Designing a minibinder against a DUF4325 domain-containing protein

The chemical problem at this site is to cover greasy and charged groups that lie side by side. The target, an archaeal DUF4325 domain-containing protein, presents a leucine and a tyrosine that offer surface to bury, together with arginines and hydroxyl groups that need polar partners once water is displaced.

Target sequence: MITCQSETILSLRAQVSSNLALRYSADDLFDYINNLNESRIVLDFSGIESITRSFAHQYILNKSKSNKQIVECDVPINIKPMFELVERQHSNQRREAIIAI

Starting binder, a 79-residue minibinder: DEKEEFLIKVVNIIVKHLPDPKAVDDVLDVIEMMGLLEVFLLFTSLFKYKIKIASGEQAKKIRKFLKKLSKKYYKIYGQ

A model of the two together, with the target as the first chain:
């Protein structure tokens, strides 16, 4: 049977925790994701209660390096601002590192 | 209870990755997320326990980390 496996859905709470705290957990998450056969990964944020800046930063970095199509769904309204903040800080830190060269 | 169990898991993960220059900031982010002084004191107690049961070299790494954590915590939130 030759069928394209194009998508899987992962519960972030089940894969990591309801509290997304550590950079190492974001690394472990993407180690798992990057070894899946599917090219499109739907990350279900249902049940996530909190996120630290450290996890969000590493998550965004790892997502930018992944060759998977990452789709986030059911992102709680209180989590969205952290992703926006971290994206801005990530861009600033990269700019500062480039300037320092 | 659930709070303490989560903090123990965090401590175990942090200890496994020492030395890591970014680990202090990771733990400070958890402290900020969960309640500042109370959580800082719980972490301190848990890391001190890890020092007590660790080998000499690992104990030195954890002790150095805890010094940095305490210094930075009081610099930021200080009293």

All structures and binding effects here come from computation, not experiment.

Initially, the binder's first helix lays Phe6, Val10, Ile13 and His17 along target Asn19, Ala21, Leu22 and Tyr24. Binder Asp20, in the following loop, reaches target Arg23 and Tyr24. The second helix sets Lys22, Asp26, Asp29 and Met33 against target Arg23 and the stretch from Ser50 to Ser54. Each variant is made from the running best and compared with it; mutations always refer to the binder.

Variant 1. Our calculations indicate that Asp26→Ile with Met33→Asn disfavors complex formation. Asp26 forms a salt bridge with target Arg23 and a hydrogen bond with target Ser54, and isoleucine can make neither. Asparagine is shorter and more polar than Met33, which rests on target Ser50, Ile51 and Thr52. The variant cannot be placed reliably on the target, so its new contacts are unknown, and both mutations are dropped.

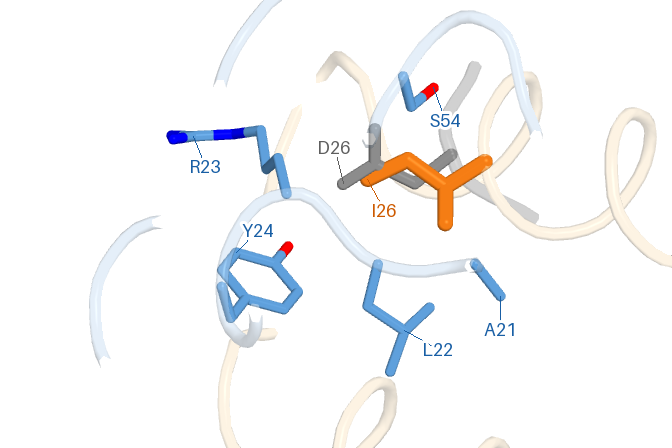
Asp26→Ile near target Arg23 and Ser54, with the old side chain in gray, the new one in orange and target residues in blue. Here and below, any dashes link polar atoms that lie close in one sampled model; the description keeps to bonds found in a majority of the models.

Variant 2. Predicted binding deteriorates after Val30→Leu. Val30, on the second helix, only grazes target Ala21, Leu22 and Thr52, and the leucine variant has no dependable modelled complex. Light contact need not mean spare room, and the larger side chain may not fit. Valine stays.

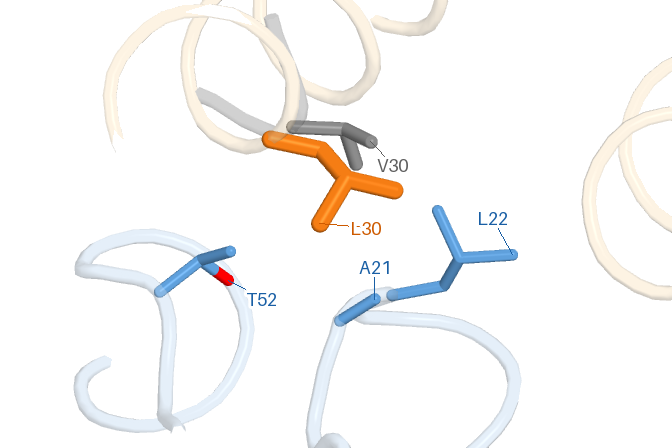
Val30→Leu beside target Ala21, Leu22 and Thr52.

Variant 3. As far as modelled binding goes, Phe6→Met with Asp26→Gly is detrimental. A flexible chain replaces the ring lying on target Asn19 and Ala21, while glycine removes the carboxylate facing target Arg23 and tends to loosen helices. No trustworthy arrangement emerges. Either change could be responsible, and neither is kept.

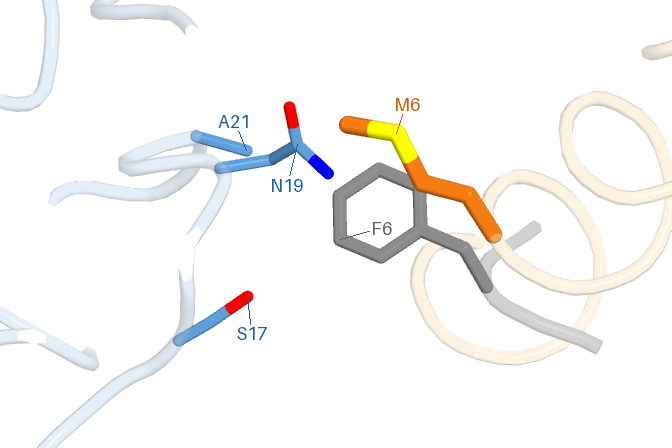
Phe6→Met near target Ser17, Asn19 and Ala21.

Variant 4. Taken together, His17→Gln and Lys22→Asp appear to disfavor binding in the model. His17 lies against target Tyr24, and Lys22 against target Arg23. Aspartate might seem the natural partner for arginine, but it lacks lysine's long hydrocarbon stem, and glutamine gives up a ring. With the binder's position uncertain, these explanations remain inferences. The pair is discarded.

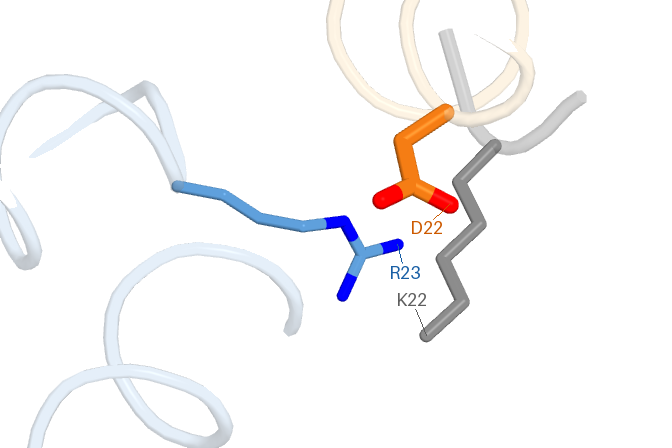
Lys22→Asp beside target Arg23.

Variant 5. Computed binding by the His17→Tyr, Lys22→Thr variant trails that of the running best. Here a ring remains available for target Tyr24, although a larger one, and the residue facing target Arg23 is again shortened. The complex is again poorly defined. Lost reach at position 22 would fit both this variant and the previous one, but both also remove His17. The starting design stands.

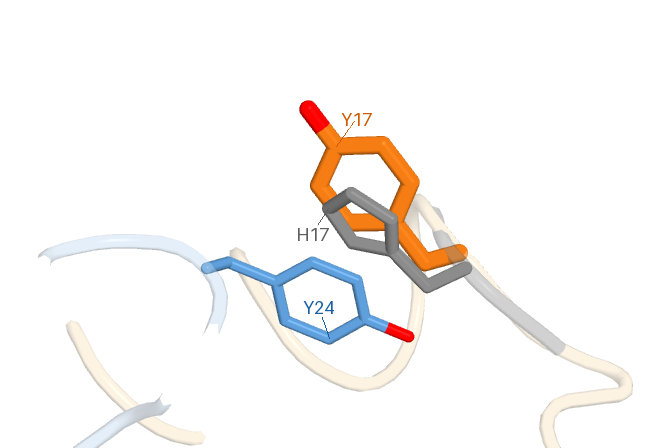
Ηis17→Tyr beside target Tyr24.

Variant 6. The calculations indicate that Ile14→Val with Asp29→Tyr works against complex formation. Ile14 only brushes target Leu22 and Tyr24, whereas Asp29 pairs with target Arg53 and hydrogen bonds to both the backbone and side chain of target Ser54. A bulky, neutral tyrosine is unlikely to reproduce that network, making it the stronger suspect, though no reliable structure confirms this. Both mutations are set aside.

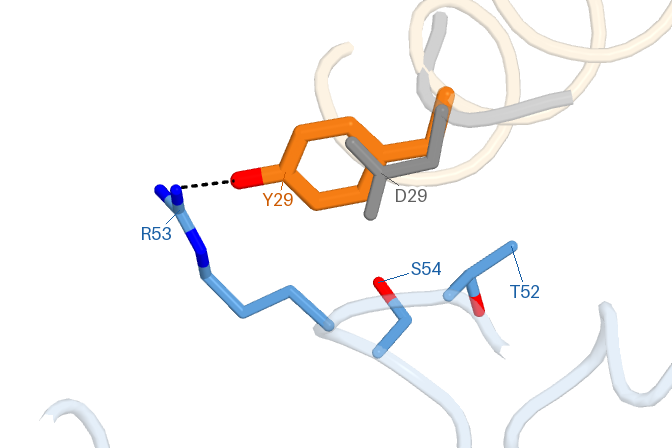
Asp29→Tyr near target Thr52, Arg53 and Ser54.

Variant 7. After Ala23→Leu and Val30→Phe, expected binding declines. Both small second-helix residues sit at the edge of contact, Ala23 by target Arg23 and Tyr24, and Val30 by target Ala21, Leu22 and Thr52. The model finds no convincing placement for the enlarged pair, which is not retained. Crowding is plausible, as with leucine at position 30.

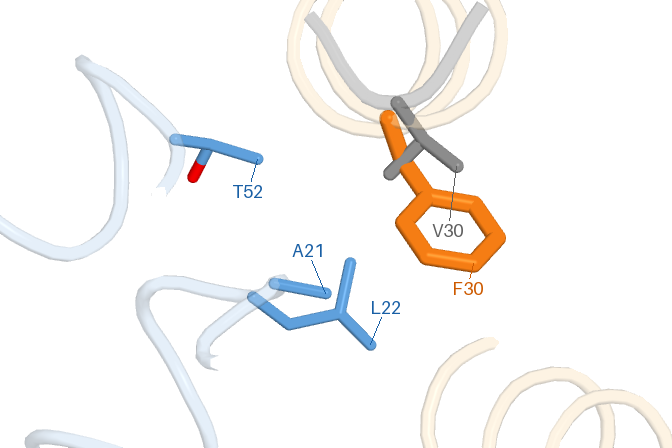
Val30→Phe beside target Ala21, Leu22 and Thr52.

Variant 8. For predicted binding, Asp20→Val is roughly neutral. The loop loses its salt bridge to target Arg23 and its hydrogen bond to target Tyr24, and valine makes no lasting contact. Meanwhile, binder His17 gains a hydrogen bond to Tyr24 and binder Asp26 settles against target Leu22, perhaps compensating. Asp20 seems dispensable in this setting, but the running best keeps it.

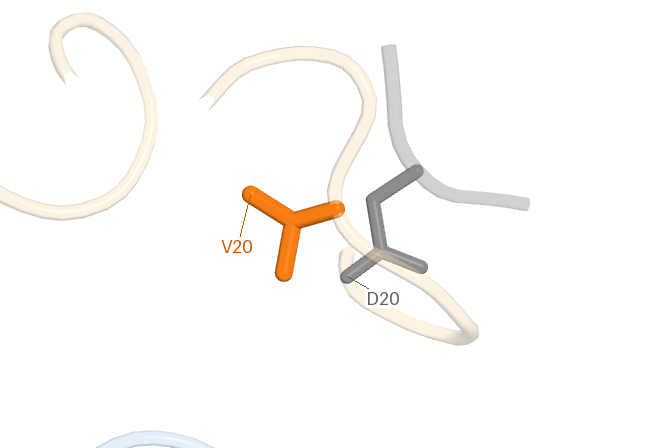
Asp20→Val, with the old binder laid onto the new pose and no target residue close enough to draw.

Variant 9. Taken as a pair, Lys22→Arg and Asp29→Glu appear to favor binding in the calculations. Glu29 preserves the contacts of aspartate with target Thr52, Arg53 and Ser54. Arg22 still lies against target Arg23 despite their like charges, as arginines can when their flat ends stack, and binder Asp20 loses its salt bridge to that residue. These contacts do not clearly explain the gain, though longer side chains may reach more comfortably. Both mutations enter the running best.

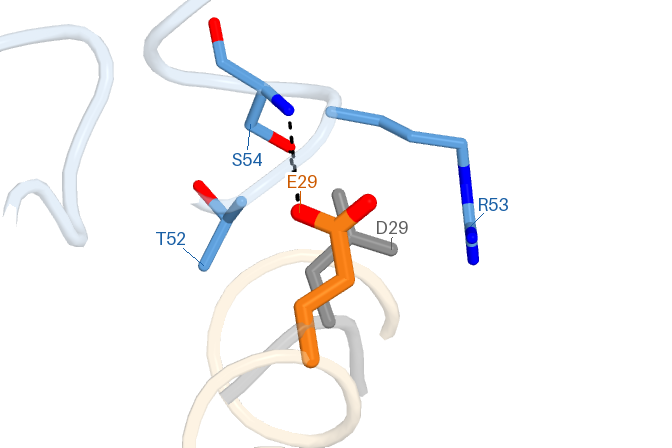
Asp29→Glu near target Thr52, Arg53 and Ser54.

Variant 10. Modelled binding by the Phe6→Arg variant falls short of the running best, and the complex becomes uncertain. This single mutation shows that position 6 matters. The phenyl ring covers target Asn19 and Ala21, a largely uncharged patch that probably offers little to repay burying a charge. Phe6 stays.

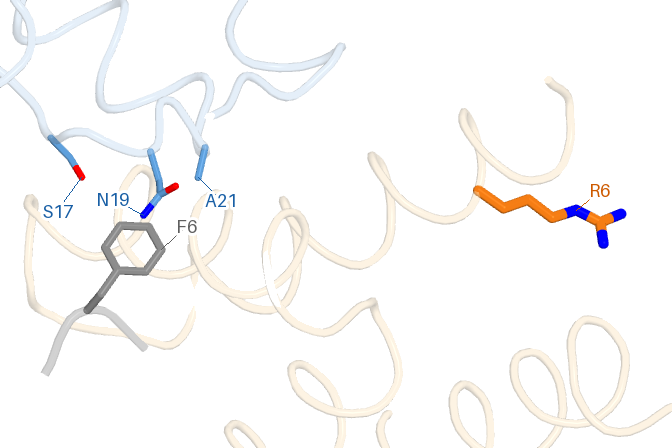
Phe6→Arg near target Ser17, Asn19 and Ala21, with the variant laid onto the earlier design's pose.

Variant 11. Our calculations indicate that Ile13→Thr with Pro19→Gly strongly favors complex formation. The smaller Thr13 still touches target Leu22 and Tyr24, while loop position 19 has no persistent target contact before or after. The gains appear elsewhere: binder Ala23 now nestles against Tyr24 and makes a backbone hydrogen bond to it, and binder Asp26 meets Leu22. Less bulk and a freer loop may let the second helix seat more closely, but the two effects cannot be separated. Both are carried forward.

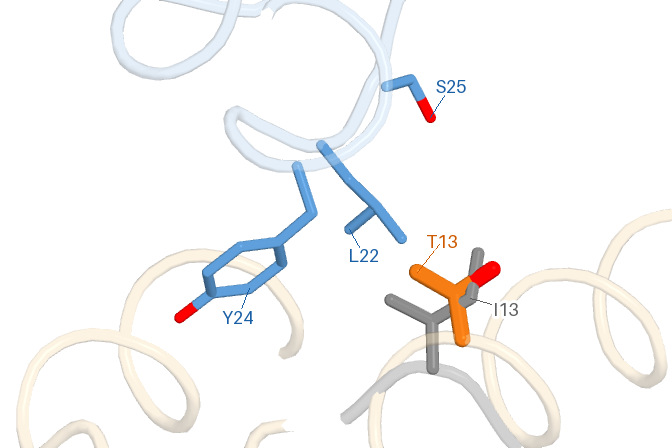
Ile13→Thr near target Leu22, Tyr24 and Ser25.

Variant 12. Predicted binding deteriorates sharply after Asp26→Pro and Met33→Ile. By now Asp26 touches target Leu22, engages both the charge and backbone of target Arg23, and hydrogen bonds to target Ser54. Proline cannot supply those polar bonds and tends to break helices, while branched isoleucine may fit target Ser50 and Thr52 less well than methionine. No credible complex results, and both are rejected.

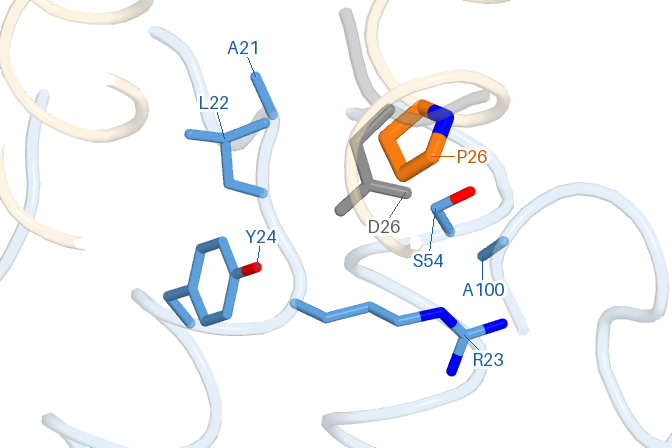
Asp26→Pro near target Leu22, Arg23 and Ser54.

Variant 13. As far as computed binding goes, Glu2→Lys with Leu37→Arg is neutral. Neither position, on the first and third helices respectively, holds a contact with the target before or after. That probably explains why the added positive charge matters so little. The running best is unchanged.

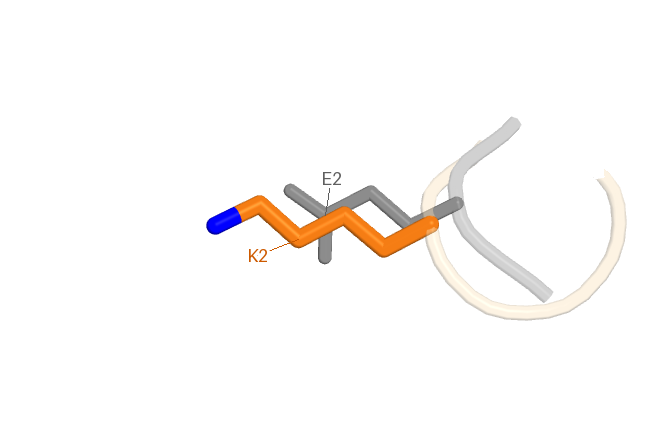
Glu2→Lys, with no target residue close enough to draw.

Variant 14. Together, Ala23→Asp and Met33→Arg appear to disfavor modelled binding strongly. Ala23 fits against target Tyr24 and Met33 against target Ser50 and Thr52, so both mutations put a charge where a nonpolar side chain meets the target. Stripping water from those charges could be costly, but the binder cannot be positioned well enough to tell. Neither is adopted.

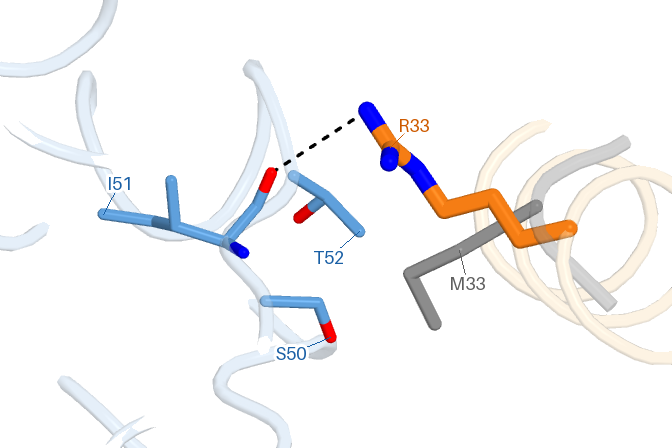
Met33→Arg near target Ser50, Ile51 and Thr52.

Variant 15. Predicted binding by the Glu29→Ser variant lags far behind the running best, with no well-defined complex. In the running best, Glu29 no longer pairs with target Arg53, but it still lies on target Thr52 and hydrogen bonds to the backbone and side chain of target Ser54. Serine is probably too short, and too weak an acceptor, to do the same. A need for a carboxylate fits all four residues seen here: aspartate, glutamate, tyrosine and serine. Glu29 remains.

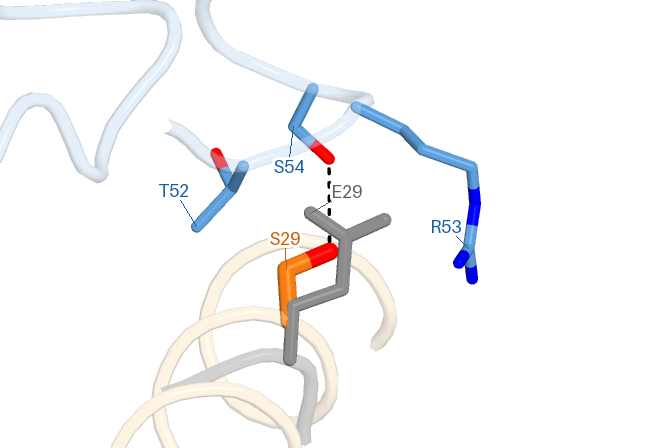
Glu29→Ser near target Thr52, Arg53 and Ser54.

Variant 16. The calculations indicate that Leu18→Ala favors complex formation. Neither side chain at this loop position stays in touch with the target, and the only contact change is that binder Thr13 leaves target Tyr24. The contacts do not account for the benefit, which may come indirectly from the loop's shape. Ala18 joins the running best.

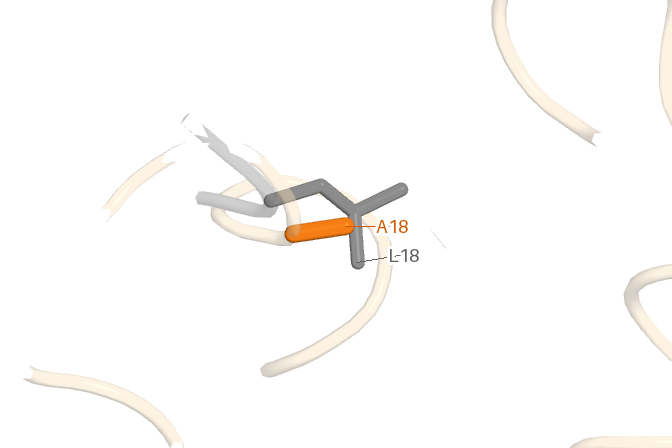
Leu18→Ala, with no target residue close enough to draw.

Variant 17. Expected binding drops steeply after Phe6→Trp and Ile14→His. Trp6 keeps the contacts with target Asn19 and Ala21 and adds a hydrogen bond to target Ser17. However, His14 touches only target Tyr24, whereas isoleucine by this stage also covers target Leu22. Binder Thr13 regains Tyr24, but binder Asp20 and Ala23 no longer rest against it, and the Ala23 backbone hydrogen bond disappears. The new bond apparently cannot offset this disturbance, whichever mutation causes it. Both are dropped.

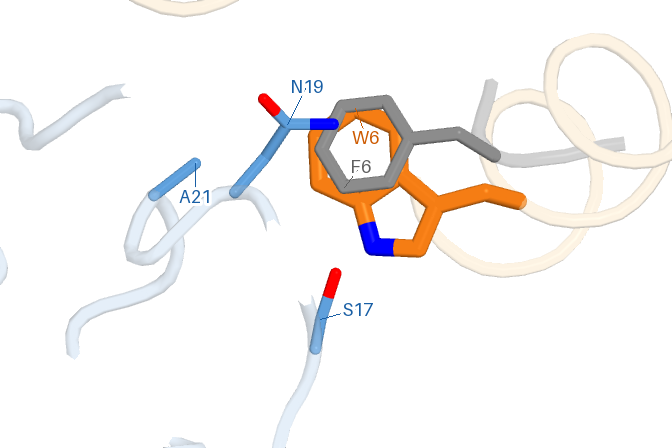
Phe6→Trp near target Ser17, Asn19 and Ala21.

Variant 18. In terms of predicted binding, Asp25→Thr with Leu36→Gly is beneficial. On the second helix, Asp25 just skims target Arg23, and threonine skims both Arg23 and target Ser54. Loop position 36 remains away from the target. Such faint contacts leave the gain unexplained, and neither mutation can be credited alone. Both are kept.

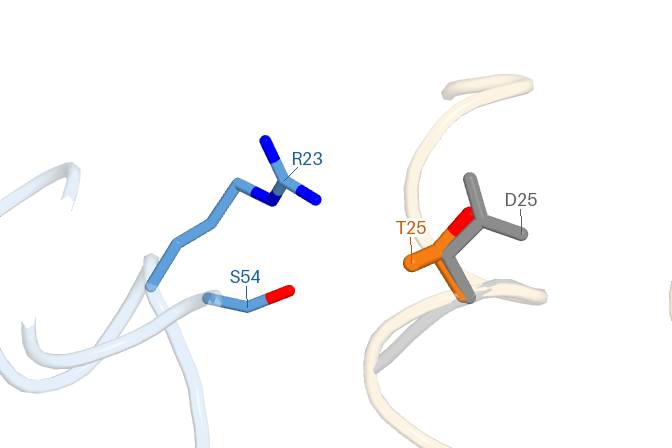
Asp25→Thr near target Arg23 and Ser54.

Variant 19. Taken together, Glu2→Lys and Ser45→Ala appear binding-neutral in the model. Unlike the glutamate, Lys2 now reaches the target, forming a salt bridge with Glu49 but also approaching the positive Arg13, so attraction and repulsion may cancel. Position 45, on the third helix, stays out of contact. Neither mutation is carried forward.

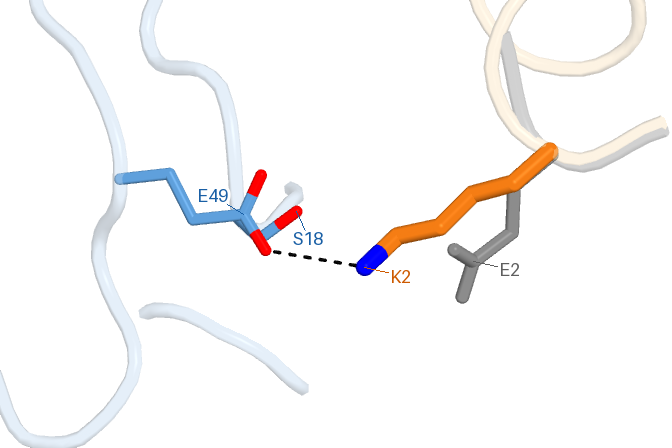
Glu2→Lys near target Ser18 and Glu49.

The best design overall is variant 18, which carries Ile13→Thr, Leu18→Ala, Pro19→Gly, Lys22→Arg, Asp25→Thr, Asp29→Glu and Leu36→Gly. It is predicted to bind far better than the starting design, with a confidently modelled interface.

Final binder: DEKEEFLIKVVNTIVKHAGDPRAVTDVLEVIEMMGGLEVFLLFTSLFKYKIKIASGEQAKKIRKFLKKLSKKYYKIYGQ

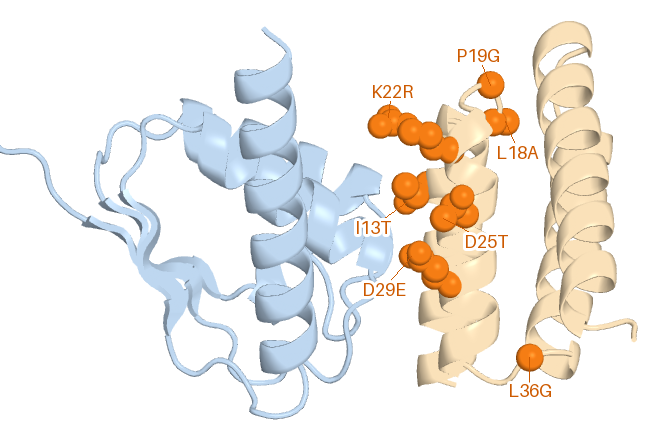
The final complex, with the target in pale blue, the binder in pale orange and side chains that differ from the start as orange spheres.

What does this target want from a binder? The predictions favor two carboxylates on the second helix: Asp26 for the charge and backbone of target Arg23, and Glu29 for the backbone and hydroxyl of target Ser54. The evidence is most direct at position 29, since position 26 changes only alongside other mutations. Around them, the favored design sets a long Arg22 against target Arg23 and a flexible Met33 on target Ser50 and Thr52.

On the first helix, the predictions favor Phe6 over target Asn19 and Ala21, with Val10, Thr13 and Ile14 covering target Leu22. Target Tyr24 is enclosed by binder Ile14, His17, Asp20 and a small Ala23, whose backbone supplies a hydrogen bond. Small residues at loop positions 18 and 19 accompany predicted gains without touching the target.

The computed results advise against losing either key carboxylate, enlarging Val30 or placing arginine at position 6. With less certainty, they also discourage bulk or charge at position 23 and replacing Met33. An extra hydrogen bond or salt bridge at the rim does not guarantee better predicted binding, so the fit around target Leu22, Arg23, Tyr24 and Ser54 comes first.